Side-chain swaps in a minibinder against a Nocardioides DUF4439 protein

The starting design is a 64-residue minibinder that lays two helices against a helical stretch and adjoining loop of its target, a DUF4439 domain-containing protein from Nocardioides. All structures here are computed, as is every effect on binding, and nothing is measured.

Target sequence: MSGADLASDRLADALQRVLATEHAAVWTFGSLGAATSQSATPELFARVGRAWEEHRDRRDRLHALLLDLGREPVGSEAAYTVPSPIGRPDDVERAAARVERAGTQAWAFLVASTTGGTRRWAAGVLTELAVSAVRFGAEPEPMPGAGDLLPR

Starting design: MTEEEKELYRKARKIAEFALRGMKRAGLDIDAWRDEVARELAKLVGPKKGEEIAREVIERLKRE

In silico complex, binder last:
Amino acid sequence: MSGADLASDRLADALQRVLATEHAAVWTFGSLGAATSQSATPELFARVGRAWEEHRDRRDRLHALLLDLGREPVGSEAAYTVPSPIGRPDDVERAAARVERAGTQAWAFLVASTTGGTRRWAAGVLTELAVSAVRFGAEPEPMPGAGDLLPR
Amino acid sequence: MTEEEKELYRKARKIAEFALRGMKRAGLDIDAWRDEVARELAKLVGPKKGEEIAREVIERLKRE
């Protein structure tokens, strides 16, 4: 197996990992939106909806990138665990922040595994996720992707 | 400046460190990323402070 084949396989693996994360995020933010009152908390409702759209857009782009590489994009699972509890606005915010942070490892690995425009895009997503998590009330992460996540 | 504002600026600075250090480790030119990072930080602290923080963090990281 050539070095080019190994690099292509690693990139595809990194894309599949972030795609799997985005599938879960789209599903989860959909559930959070359903649990959020537009009338009682209109700003939170809007923020959850925008996060859903961002994750959907990332999912769709990852899907297209994998098709461009000639790879079959991973599909969503049939079901995901609903964050619990989510009956209160604070619960929705906490769950949303967790989702935004959950993807940062996979996105950091994609940054390390790609070059050019895809790397630029992935680095931007890391920044967006970090800001979004804080907007949902999280503390900032101390460091993106440890050396264990970088290619060897 | 209120305590809430001070805390928000602290968080924004940590986000900038998170993003720009990760980019630097990945071999990206962090000077080229100033405007995008500032734009994202502006969502928390406004455009003026977002630009200031991005610039300061880049300068610090280049000295390391």

On the binder's first helix, Arg10, Lys11 and Lys14 meet the target loop at Glu139 and Pro140. Binder Ile15, Ala19 and Met23 follow the target helix from Val134 back to Ala123, and binder Ala26 and Leu28 reach target Arg119. From the second helix, Trp33, Glu40 and Leu44 lie along the target between Arg120 and Arg135. Each variant is made from, and compared with, the working design, meaning the best one so far.

K11A shortens a first-helix lysine that rests on target Val134 and Pro140 and forms a salt bridge with Glu139. The variant is predicted to bind worse and is set aside. The calculation cannot place it reliably on the target. Lysine probably serves twice here, its hydrocarbon stem covering nonpolar surface while its charged tip pairs with the acid, and alanine is too short for either role.

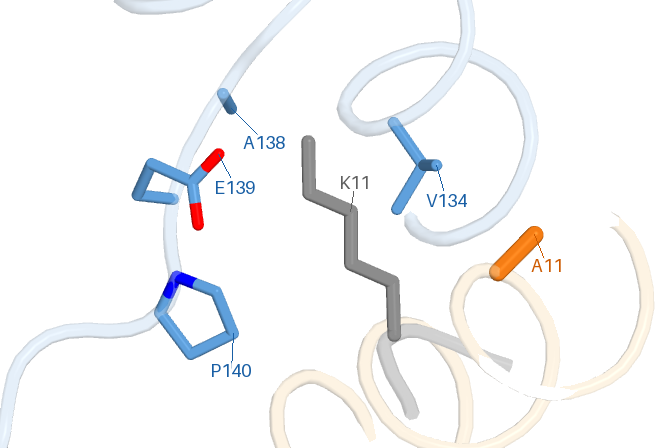
K11A with target Val134, Ala138, Glu139 and Pro140, showing the old side chain in gray, the new one in orange and target residues in blue. The close-ups each come from a single predicted structure, whose polar contacts are dashed; a bond that most other predictions lack is treated as absent in the text.

A19V enlarges a first-helix alanine that touches target Thr127. The result is a large predicted gain, and Val19 enters the working design. Valine still touches Thr127, but the binder shifts its seating and its Phe18 picks up target Pro142. The branched side chain may fill the space between the helices better, with some of the benefit coming from the adjusted fit.

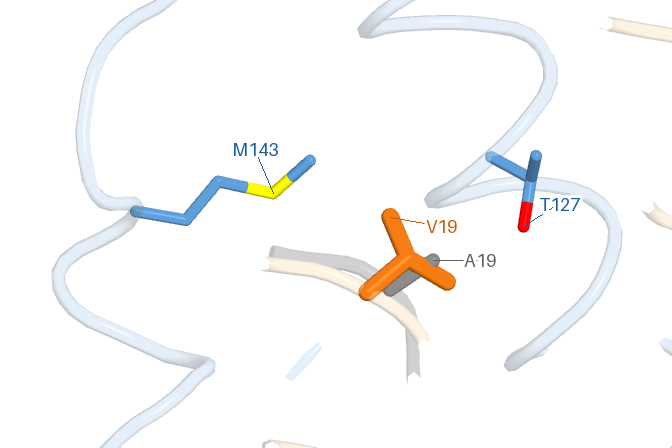
A19V with target Thr127 and Met143.

E40Y puts an aromatic ring in place of a second-helix glutamate that lies against target Thr127 and Glu128, close to the latter's negative charge. The calculation strongly disfavors it, so Glu40 stays. No dependable binding arrangement emerges. The ring may fit this site poorly, and removing an apparent charge repulsion is evidently not enough to compensate.

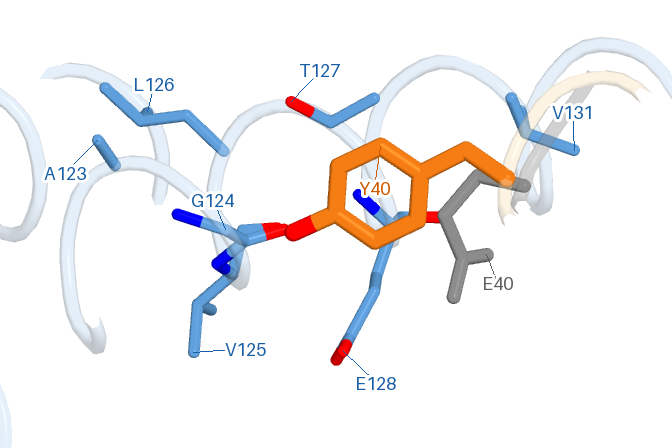
E40Y laid onto the earlier design's pose, with target Ala123 through Glu128 and Val131.

E36K reverses the charge of a second-helix glutamate that began near target Glu128 but has no consistent target contact in the working design. This variant is predicted to bind better, and the swap is carried forward with A19V. Lys36 lies against Glu128 and forms a salt bridge with it. The likely benefit is that an acidic spot on the target now has a positive partner.

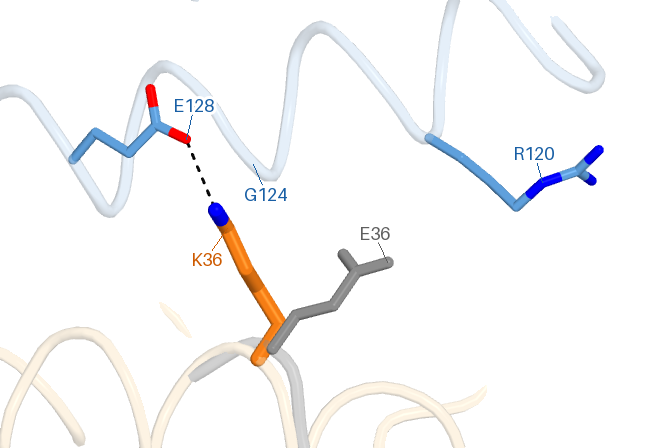
E36K with target Arg120, Gly124 and Glu128.

K43R keeps the positive charge of a second-helix lysine that leans on target Arg135. A large predicted loss follows, and the lysine is retained. Arg43 makes a salt bridge with target Glu54 but also brings its charge close to Arg135. The broad guanidinium group may be hard to accommodate beside another arginine, at a cost the new bridge does not repay.

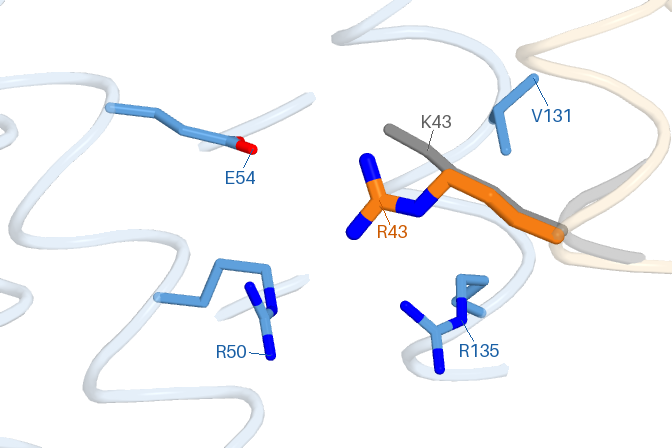
K43R with target Arg50, Glu54, Val131 and Arg135.

E40Q exchanges the acid of binder Glu40, which contacts target Thr127, Glu128 and Val131, for a neutral amide of similar size. Predicted binding is much worse, and the swap is dropped. The variant's position on the target is uncertain. Since the shape hardly changes, the carboxylate itself seems to matter, although its contacts do not show why.

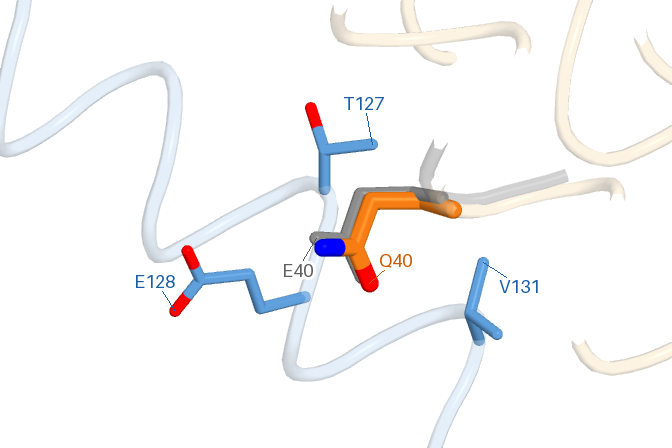
E40Q with target Thr127, Glu128 and Val131.

E40L offers a hydrophobic side chain to the same patch of target Thr127, Glu128 and Val131. It is heavily disfavored by the calculation, leaving the working design unchanged. Leu40 touches Thr127 and Glu128 but not Val131, and binder Lys36 no longer rests against Glu128. One possibility is that Glu40 helps position Lys36, a helical turn away, in a way an uncharged residue cannot.

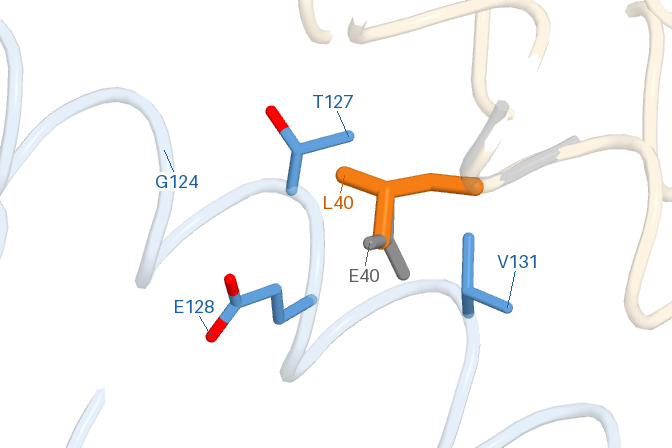
E40L with target Gly124, Thr127, Glu128 and Val131.

K43Y replaces the binder lysine lying against target Arg135 with a neutral aromatic residue. The outcome is a predicted loss, and the swap is not kept. Tyr43 still lies against Arg135, so the contacts offer little explanation. A slender, flexible side chain may suit this position better than one with a broad, flat end.

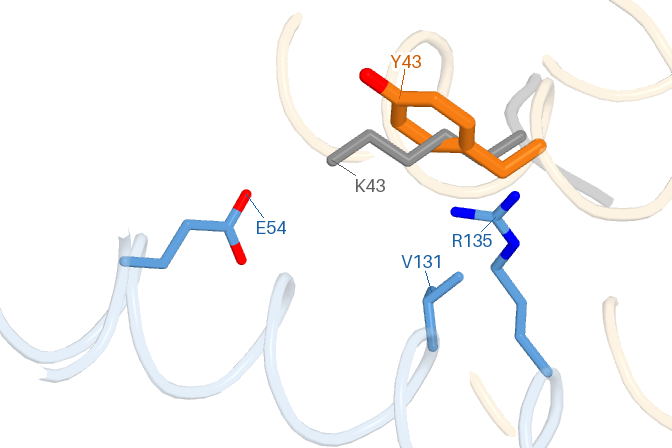
K43Y with target Glu54, Val131 and Arg135.

E7H removes a negative charge early in the first helix, where binder Glu7 sits near the like charge of target Glu139. Predicted binding is essentially unchanged, and Glu7 remains. His7 finds no lasting partner, while binder Phe18 loses touch with target Pro140. Any repulsion between the two acids is probably minor, as is common at an interface edge where water screens charges.

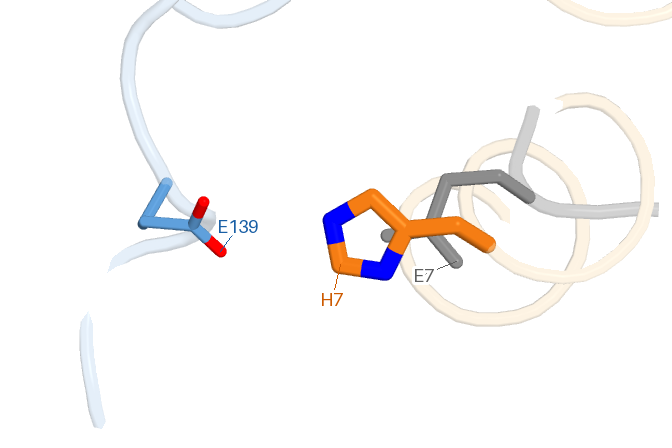
E7H with target Glu139.

E40D keeps the charge of binder Glu40 but takes a methylene group out of the side chain that reaches target Thr127, Glu128 and Val131. The variant is predicted to bind far worse and is discarded. It has no well-defined placement on the target. Together with the tyrosine, glutamine and leucine variants, this suggests that position 40 needs both the charge and the reach of glutamate.

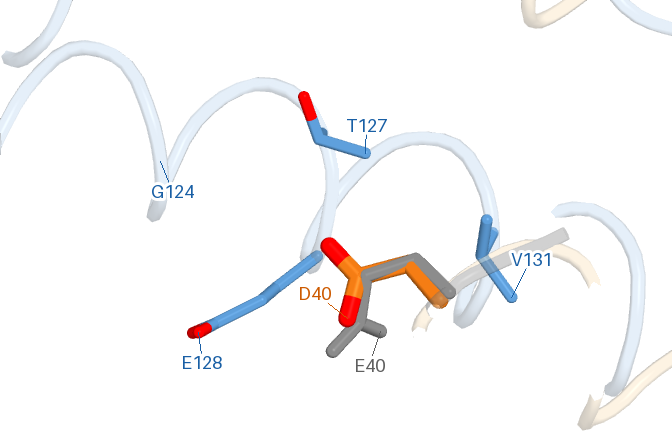
E40D with target Gly124, Thr127, Glu128 and Val131.

F18L substitutes a smaller, branched side chain for the first-helix ring that lies across target Pro140, Glu141 and Pro142. The predicted loss is large, so Phe18 is kept. Leu18 reaches only Pro142, and binder Leu28 comes away from target Arg119 at the other end of the interface. In this working design, the ring's broad contact with the loop may steady the whole helix.

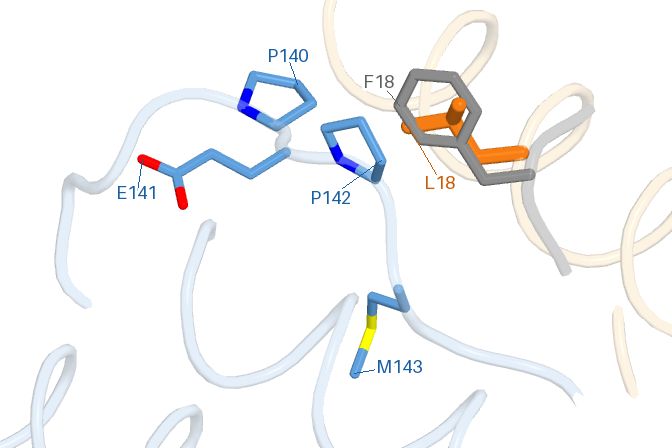
F18L with target Pro140, Glu141, Pro142 and Met143.

G22V adds a side chain to a first-helix glycine that only grazes target Ala146. The calculation favors the swap, which joins A19V and E36K in the working design. Val22 nestles against target Ala108, Val111 and Leu126, and binder Val19 now reaches Leu126 as well. Along the target loop, binder Glu17 gains Met143, while Phe18 trades Pro140 and Pro142 for Pro144. Covering a hydrophobic patch that glycine cannot reach is the likely source of the gain.

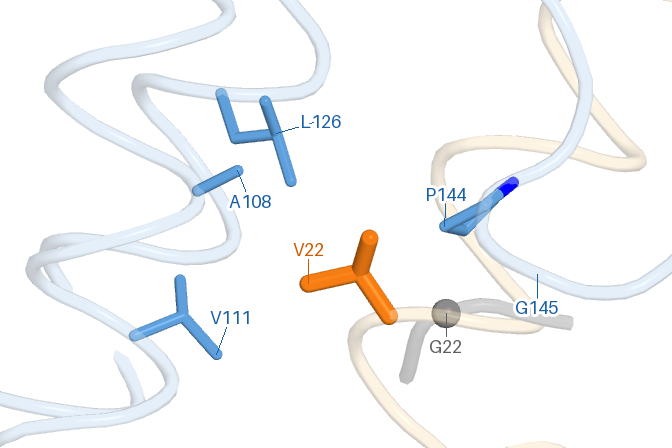
G22V with target Ala108, Val111, Leu126, Pro144 and Gly145.

F18S puts a small polar residue in place of binder Phe18, which now rests on target Glu141 and Pro144. The calculation finds little difference, and the working design keeps phenylalanine. Ser18 merely brushes Glu141, Pro142 and Met143, and binder Glu17, Arg21 and Val22 lose their contacts with target Met143, Pro144 and Ala108, respectively. These losses do not explain the tolerance. The ring may matter less once Val22 provides an anchor, but leucine and serine are tested in different designs, so that reading is tentative.

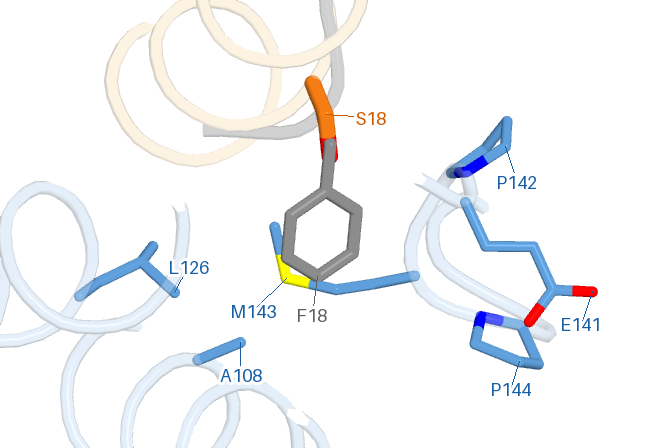
F18S with target Ala108, Leu126 and Glu141 through Pro144.

L41F enlarges a second-helix leucine that makes only marginal contact with target Val131. There is no clear predicted gain or loss, and Leu41 stays. Phe41 settles on Thr127 and Val131, and binder Lys43 gains a backbone hydrogen bond to target Arg135. However, binder Ile15, Glu17 and Phe18 give up target Val131, Met143 and Glu141, respectively. The new contacts appear to be offset by those lost.

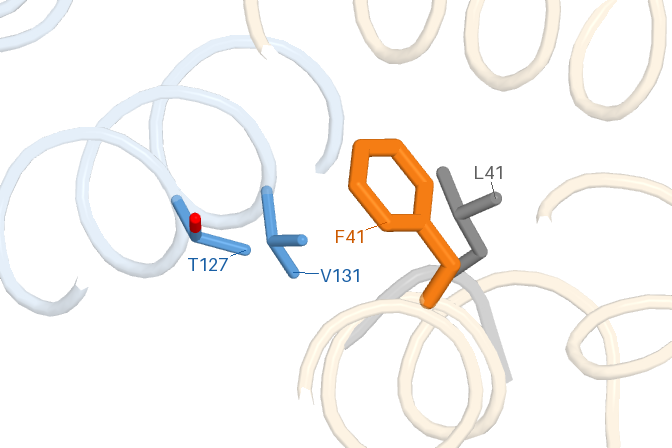
L41F with target Thr127 and Val131.

K43E reverses the charge of binder Lys43, now lying against target Val131 and Arg135. The variant is predicted to bind about as well as the working design and is not adopted. Glu43 forms a salt bridge with Arg135, which may simply make up for the lysine's lost packing. Set beside arginine and tyrosine, this suggests that shape matters more here than the sign of the charge.

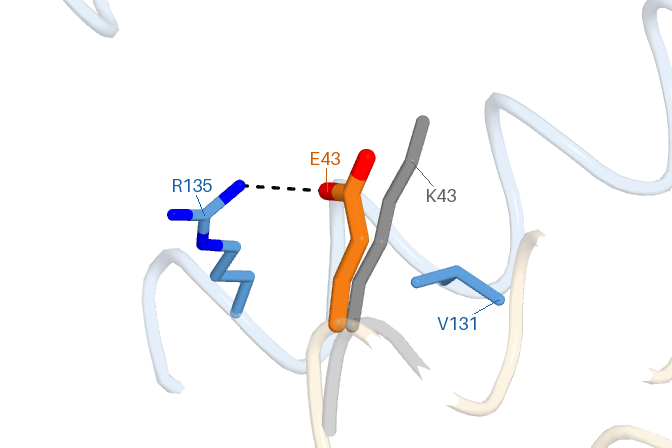
K43E with target Val131 and Arg135.

W33M trades the second-helix tryptophan covering target Arg120, Ala123 and Gly124 for a slimmer, flexible side chain. Computed binding holds roughly level, and Trp33 is retained. Met33 touches only Ala123, while binder Leu28 takes up contact with Arg120. Binder Arg21 loses target Pro144, and binder Glu40 loses target Val131. Methionine and Leu28 may between them cover enough of the surface that the ring occupied.

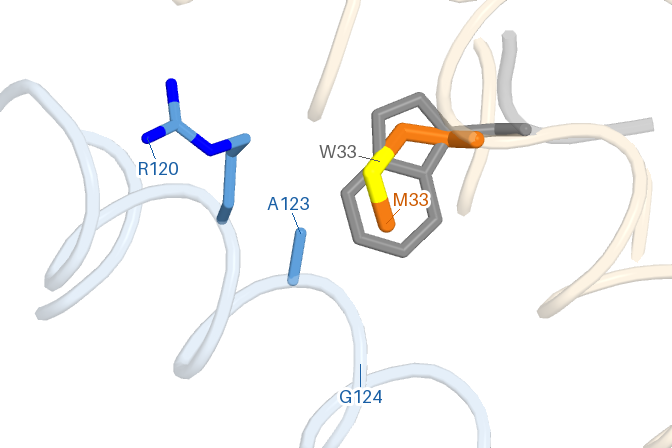
W33M with target Arg120, Ala123 and Gly124.

The best design overall is A19V+E36K+G22V. It is predicted to bind far better than the starting design, and its interface is modelled with confidence.

Final design: MTEEEKELYRKARKIAEFVLRVMKRAGLDIDAWRDKVARELAKLVGPKKGEEIAREVIERLKRE

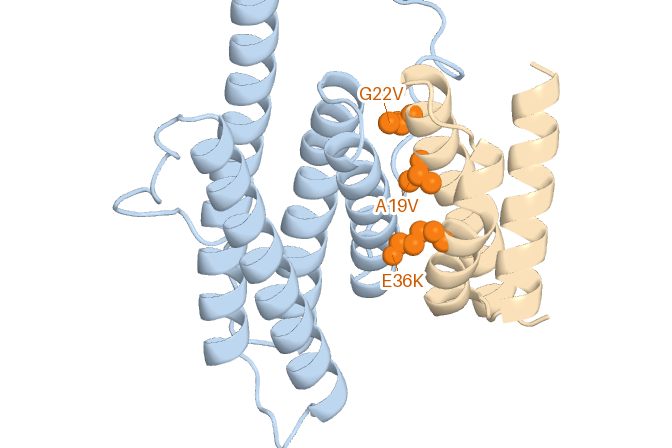
The whole final complex, with the target in pale blue, the binder in pale orange and the side chains of A19V+E36K+G22V as orange spheres.

The predictions favor a binder that presents compact hydrophobic side chains to the middle of this site. Valine is preferred to alanine at binder position 19, against target Leu126 and Thr127, and to glycine at position 22, against Ala108, Val111 and Leu126. Binder Ile15, Met23, Ala26, Leu28 and Leu44 extend the modelled contact surface, though no variant tests them. Around this core, the calculation favors lysines facing the target's acids, with binder Lys11 at Glu139 and Lys36 at Glu128. It also strongly prefers glutamate at binder position 40 to every replacement tried, despite the nearby like charge.

The swaps to avoid, on these predictions, are trimming binder Lys11 to alanine, shortening or neutralizing Glu40, and placing arginine or tyrosine at position 43, where lysine or glutamate serves. Phenylalanine is the safer choice at position 18, since leucine is strongly disfavored in a design without Val22, although serine is tolerated in one with it. Histidine at 7, methionine at 33 and phenylalanine at 41 are each accepted but bring no predicted gain.